Variants of a nanobody against an OsmC-like protein

The target is an OsmC-like protein from bacteria, and the binder is a nanobody.

Target sequence: MKPLPHVYPAAASLSASGAVQMQASELPDIEIASPREFDGPGDRWSPETLLAGALASCFLLTFKAIARASKLEWQSVYCAVDATLDRSDGATRFTAFRTRVRLSVPATSDRALCERVLQKSERGCLIANSLNGERTLEMEIVAG

Starting nanobody sequence: EVQLVESGGGLVQAGGSLRLSCVASGIILKHRIHAWYRQPPGNERDWVATINSLGTNYADSVKGRFTVSRDNAKNTLYLQMNSLEPEDTATYYCWDALLFIWGQGTLVTVSS

Structures and outcomes alike are computed, not measured: each effect comes from comparing how a structure prediction model scores the interfaces.

Variant 1. The edit is Leu99 to Gln, in the nanobody's CDR3 (numbering runs straight along each chain). It ranks worse than the reference, which is the starting design and stays in place. In the reference, the backbone of Leu99 hydrogen-bonds to the target's Arg100. In the variant, the model finds no placement of Gln99 reliable enough to read contacts from. Gln has the same backbone as Leu, so the lost bond cannot be put down simply to a missing side-chain group, and the contacts leave the drop largely unexplained.

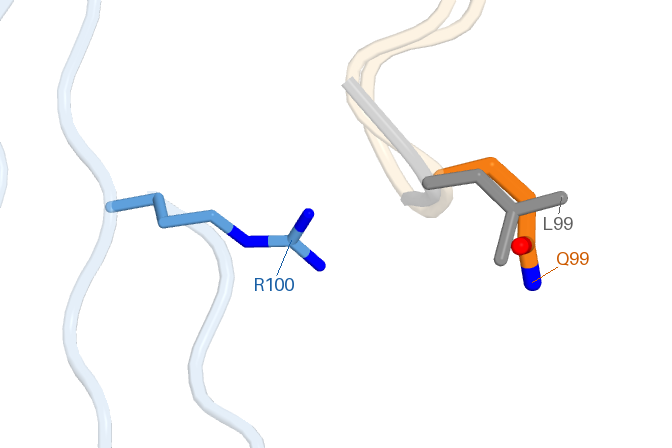
Close-up of Leu99 to Gln near the target's Arg100, with the old side chain in gray, the new one in orange and the target's residue in blue. These views use one predicted model apiece and draw its polar contacts as dashes; the description keeps to bonds found in a majority of the models.

Variant 2. Two CDR3 edits are made together, Trp95 to Tyr and Leu99 to Trp. Predicted binding is far weaker, and the reference is kept. Trp95 starts out lying against the target's Tyr78 and Arg102, while Leu99 offers its backbone hydrogen bond to the target's Arg100. Neither new residue is placed with confidence. Tyr is aromatic like Trp but smaller, so it may cover less of the target, while Trp99 is much bulkier than Leu. The pair was tested only as a pair, so the loss cannot be assigned to either edit.

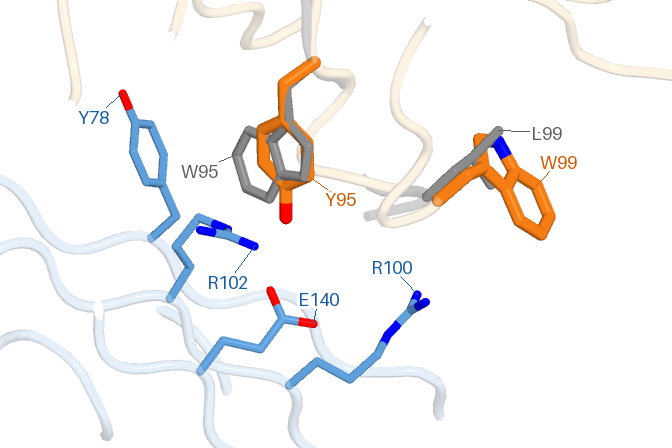
Close-up of Trp95 to Tyr and Leu99 to Trp, laid onto the earlier design's pose, with the target's Tyr78, Arg100, Arg102 and Glu140.

Variant 3. Ile28 to Thr and His34 to Thr, both in CDR1, are combined. The variant ranks about level with the reference, which is not replaced. Neither position holds a steady contact with the target before the edits, and neither gains one after. That fits the flat result: a side chain that does not reach the target has little direct contact to lose. It remains possible that two small effects cancel, since the edits were not separated.

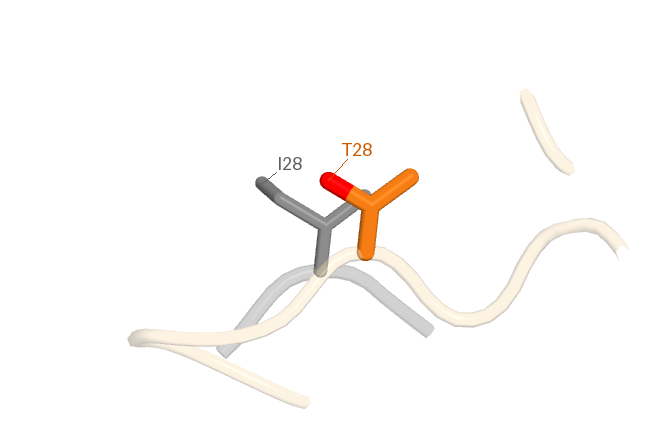
Close-up of Ile28 to Thr and His34 to Thr, with no target residue near enough to be drawn.

Variant 4. Leu98 to Met is a single edit in CDR3. The modelled interaction gets weaker, so the reference does not change. Leu98, like its neighbor Leu99, hydrogen-bonds to the target's Arg100 through its backbone. Met98 has no dependable modelled position, and the bond can no longer be read. Leu and Met are both hydrophobic and similar in size, so neither polarity nor bulk accounts clearly for the result. The contacts do not settle the cause.

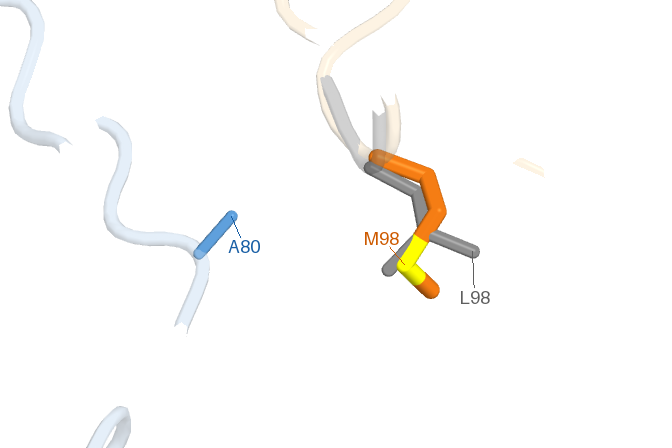
Close-up of Leu98 to Met, with the target's Ala80.

Variant 5. Phe100 to Gln is the edit, again in CDR3. It is predicted to impair binding, and the reference carries on unchanged. Phe100 spreads over four residues on the target's strands: Ala80, Arg100, Val101 and Arg102. Gln100 cannot be placed with confidence, so none of these contacts can be confirmed in the variant. A likely reason is the loss of the aromatic ring, whose broad, hydrophobic face a slim polar side chain does not replace.

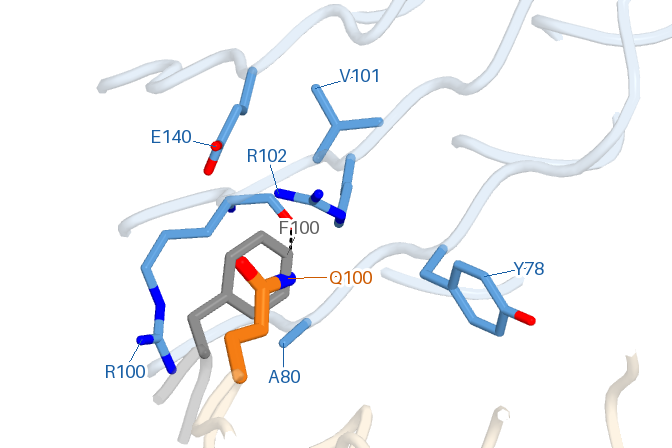
Close-up of Phe100 to Gln, with the target's Tyr78, Ala80, Arg100, Val101, Arg102 and Glu140.

Variant 6. In CDR1, Ile33 to Thr is tried alone. The variant ranks worse, leaving the reference where it was. Ile33 rests against the target's Tyr78, a hydrophobic side chain meeting an aromatic one. The model gives no trustworthy position for Thr33. Thr is smaller than Ile and carries a polar hydroxyl, so it probably offers this tyrosine less hydrophobic surface.

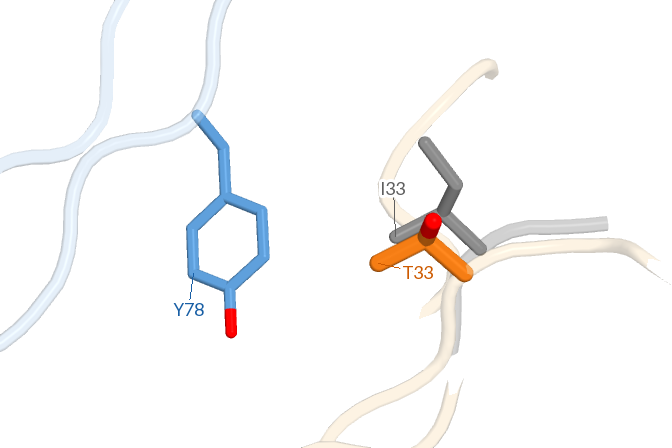
Close-up of Ile33 to Thr, with the target's Tyr78.

Variant 7. Leu98 to Gln and Phe100 to Met are made together in CDR3. Predicted affinity falls by a large margin, and neither edit is carried forward. The reference has the backbone bond from Leu98 to the target's Arg100, and Phe100 lies across Ala80, Arg100, Val101 and Arg102. Both replacements lack a confident placement. Met100 is hydrophobic but has no ring, so loss of aromatic surface may contribute. How much of the damage belongs to Gln98 is unknown.

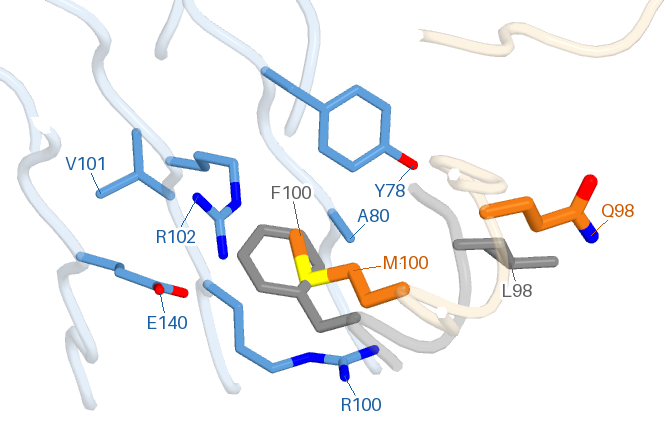
Close-up of Leu98 to Gln and Phe100 to Met, with the target's Tyr78, Ala80, Arg100, Val101, Arg102 and Glu140.

Variant 8. Ile33 to Val returns to the CDR1 position beside the target's Tyr78. It ranks worse than the reference, which is retained. Val is as hydrophobic in kind as Ile and also branched, but one carbon shorter. The variant's pose is too uncertain to show whether Val33 still meets the tyrosine. The missing carbon may leave that contact less well filled.

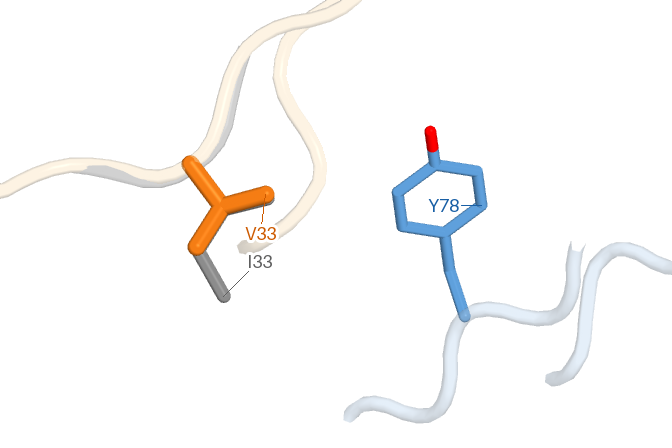
Close-up of Ile33 to Val, with the target's Tyr78.

Variant 9. Ile33 to Met is the edit at the same CDR1 site. Predicted binding is weaker, and Ile33 stays in the reference. Met is hydrophobic and roughly as large as Ile, yet its chain is unbranched and more flexible. Its position against the target's Tyr78 is not resolved with confidence. The result suggests that hydrophobic character alone is not enough here and that the compact, branched shape of Ile matters too.

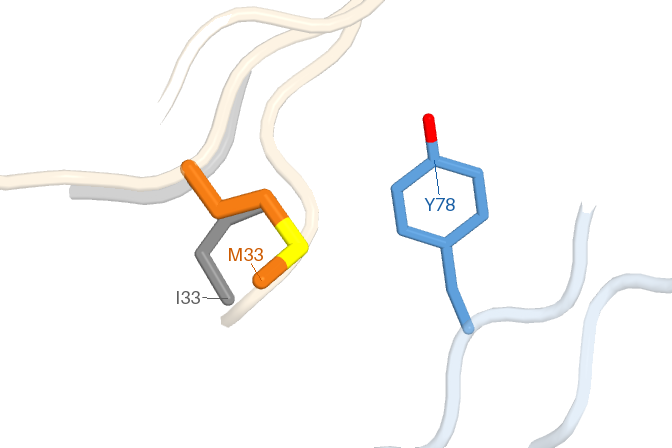
Close-up of Ile33 to Met, with the target's Tyr78.

Variant 10. Phe100 to Trp exchanges one aromatic residue for a larger one in CDR3. The variant ranks better and becomes the new reference. Phe100 covered the target's Ala80, Arg100, Val101 and Arg102. Trp100 keeps all four, extends to Tyr78 and Cys79, and adds a hydrogen bond to Glu140. The backbone bond from Leu99 to the target's Arg100 disappears, a cost that the gains appear to outweigh. The larger aromatic surface is the plainest explanation.

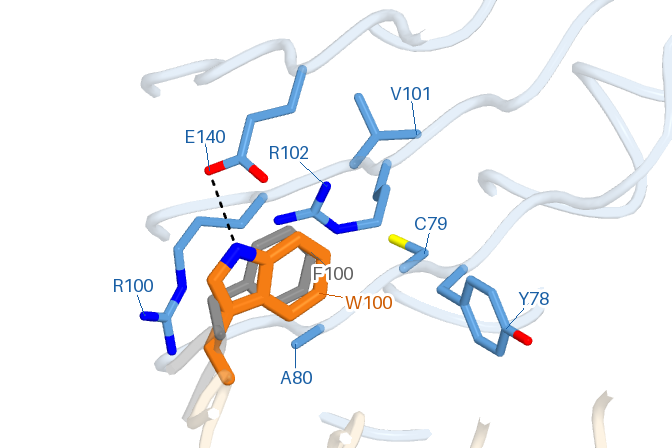
Close-up of Phe100 to Trp, with the target's Tyr78, Cys79, Ala80, Arg100, Val101, Arg102 and Glu140.

Variant 11. Thr50 to Gly, in CDR2, removes a whole side chain from the reference that now carries Trp100. It is predicted to improve binding by a large margin, and Gly50 is carried forward. Thr50 both touched the target's Tyr78 and hydrogen-bonded to it, whereas Gly50 only grazes that residue. Counting contacts would therefore point the other way, and the listed contacts do not explain the gain. Relief of crowding beside the tyrosine is possible, since Gly is the smallest residue, but this is only a guess.

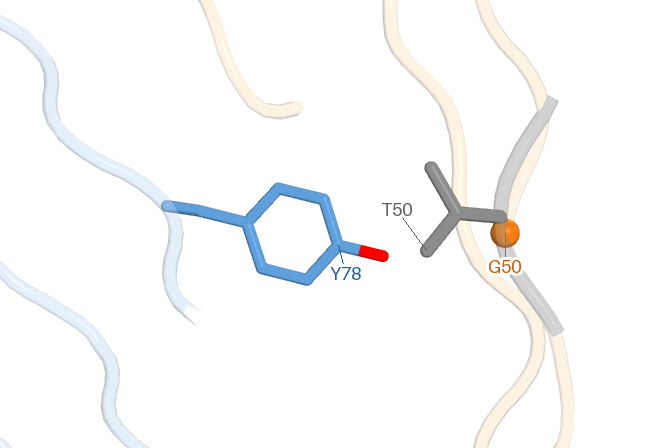
Close-up of Thr50 to Gly, with the target's Tyr78.

Variant 12. Ala35 to Leu enlarges a small CDR1 side chain. The modelled interaction gets far weaker, and the reference keeps Ala35. This alanine sits directly against the target's Tyr78, and Leu35 has no reliable modelled placement there. Both residues are hydrophobic, so the difference is mainly one of size. The bulkier Leu probably does not fit where Ala does.

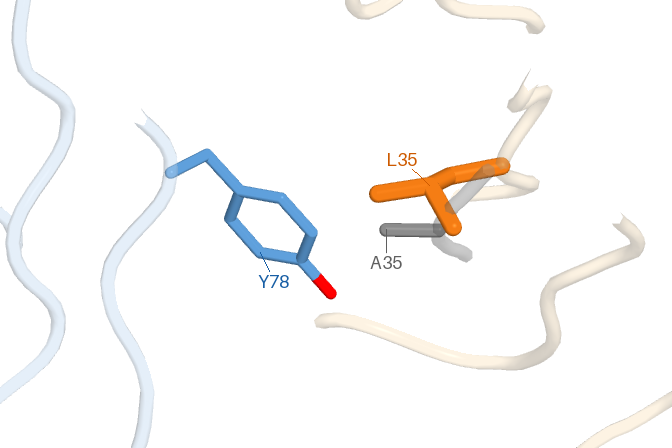
Close-up of Ala35 to Leu, with the target's Tyr78.

Variant 13. Leu98 to Met and Leu99 to Val come together in CDR3. The pair ranks worse, and the reference holds. In the current reference these leucines make only marginal contacts, Leu98 with the target's Ala80 and Arg100, and Leu99 with Arg100. Met98 retains a faint touch on Arg100, while Val99 has no steady contact. So little is lost at the surface that the contacts hardly explain the drop, and the two edits cannot be told apart.

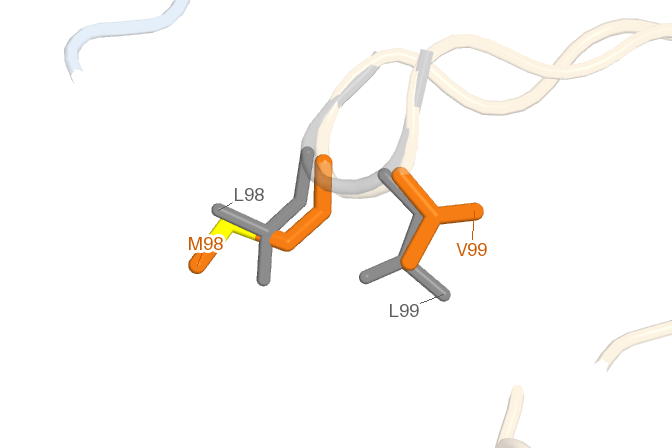
Close-up of Leu98 to Met and Leu99 to Val, with no target residue near enough to be drawn.

Variant 14. Ile33 to Thr in CDR1 is paired with Trp100 to Phe in CDR3, which restores the starting residue at position 100. Predicted affinity falls, and the reference keeps Ile33 and Trp100. Thr33 still reaches the target's Tyr78. Phe100 still covers Ala80, Arg100, Val101, Arg102 and Glu140, but gives up Tyr78, Cys79 and the hydrogen bond to Glu140. Ala97 now rests on Tyr78, and the backbone bond from Leu99 to Arg100 returns, yet neither gain is enough. The smaller aromatic surface of Phe may be part of the reason, though Thr33 may share the blame.

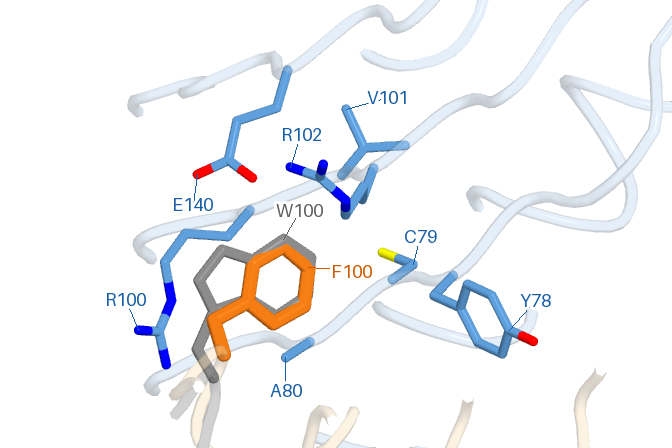
Close-up of Trp100 to Phe, with the target's Tyr78, Cys79, Ala80, Arg100, Val101, Arg102 and Glu140.

Variant 15. His34 to Ile in CDR1 and Leu98 to Gln in CDR3 are combined. The variant ranks far worse, so both original residues remain in the reference. Each touches the target only lightly beforehand, His34 at Tyr78 and Leu98 at Ala80 and Arg100. Neither replacement is confidently placed. Such slight contacts do not account for so large a fall, and the edits are not separated.

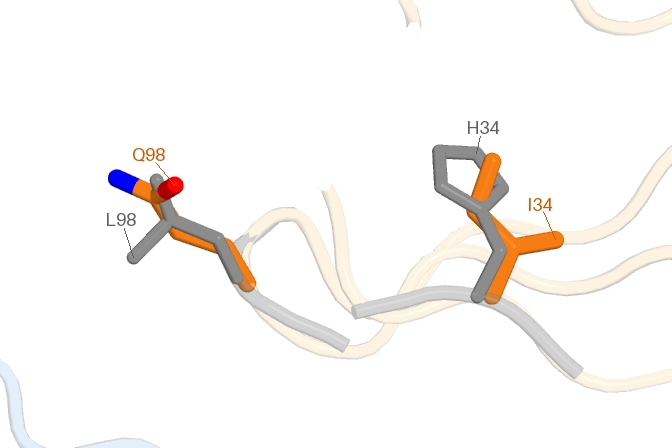
Close-up of His34 to Ile and Leu98 to Gln, with no target residue near enough to be drawn.

Variant 16. His34 to Leu in CDR1 is joined with Ala97 to Val in CDR3. Predicted binding is stronger, and the variant becomes the reference. Leu34 touches the target's Tyr78 as lightly as His34 did. Val97 settles firmly against Tyr78, where Ala97 made only faint contact with it and with Ala80. Trp100 meanwhile lets go of Tyr78 and Cys79. The extra hydrophobic bulk of Val may help, but the share of each edit is unknown.

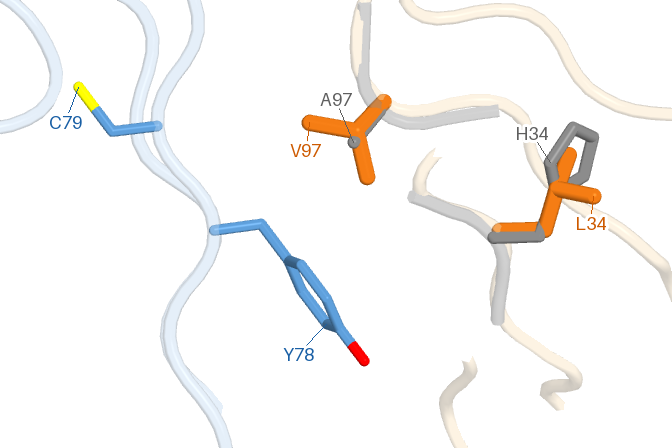
Close-up of His34 to Leu and Ala97 to Val, with the target's Tyr78 and Cys79.

This last variant is the overall best, and it ranks far better than the starting design. It carries four edits: His34 to Leu, Thr50 to Gly, Ala97 to Val and Phe100 to Trp.

Final nanobody sequence: EVQLVESGGGLVQAGGSLRLSCVASGIILKHRILAWYRQPPGNERDWVAGINSLGTNYADSVKGRFTVSRDNAKNTLYLQMNSLEPEDTATYYCWDVLLWIWGQGTLVTVSS

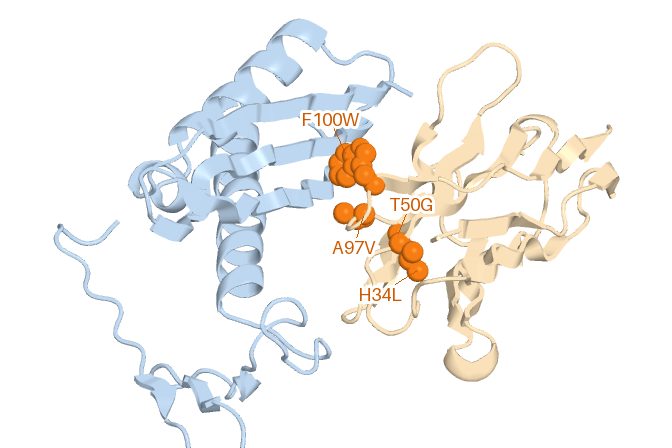
The whole final complex, with the target in pale blue, the nanobody in pale orange and the side chains that differ from the start as orange spheres.

Taken together, the predictions favor a nanobody that gathers hydrophobic and aromatic side chains around the target's Tyr78 and the strand running from Arg100 to Arg102. Position 100 wants a large aromatic: Trp ranks above Phe, Gln ranks worse, and Met does badly in a pair. Position 33 favors Ile over Thr, Val or Met. Position 35 should stay small, since Leu is strongly disfavored, and position 50 favors Gly over Thr, for reasons the contacts do not reveal. Val97 with Leu34 is favored as a pair, without showing which one matters. Leu98 is best left alone, as Met is disfavored there and both pairs containing Gln fall far. Leu99 also looks worth keeping: Gln is disfavored, while Trp and Val were tried only in losing pairs. Trp95 touches Tyr78 and Arg102, but its one replacement, Tyr, came with a second edit. Tyr37, Trp47 and Trp102 in the framework also contact the target in the final model; none was varied, so keeping them is a cautious choice rather than a tested one.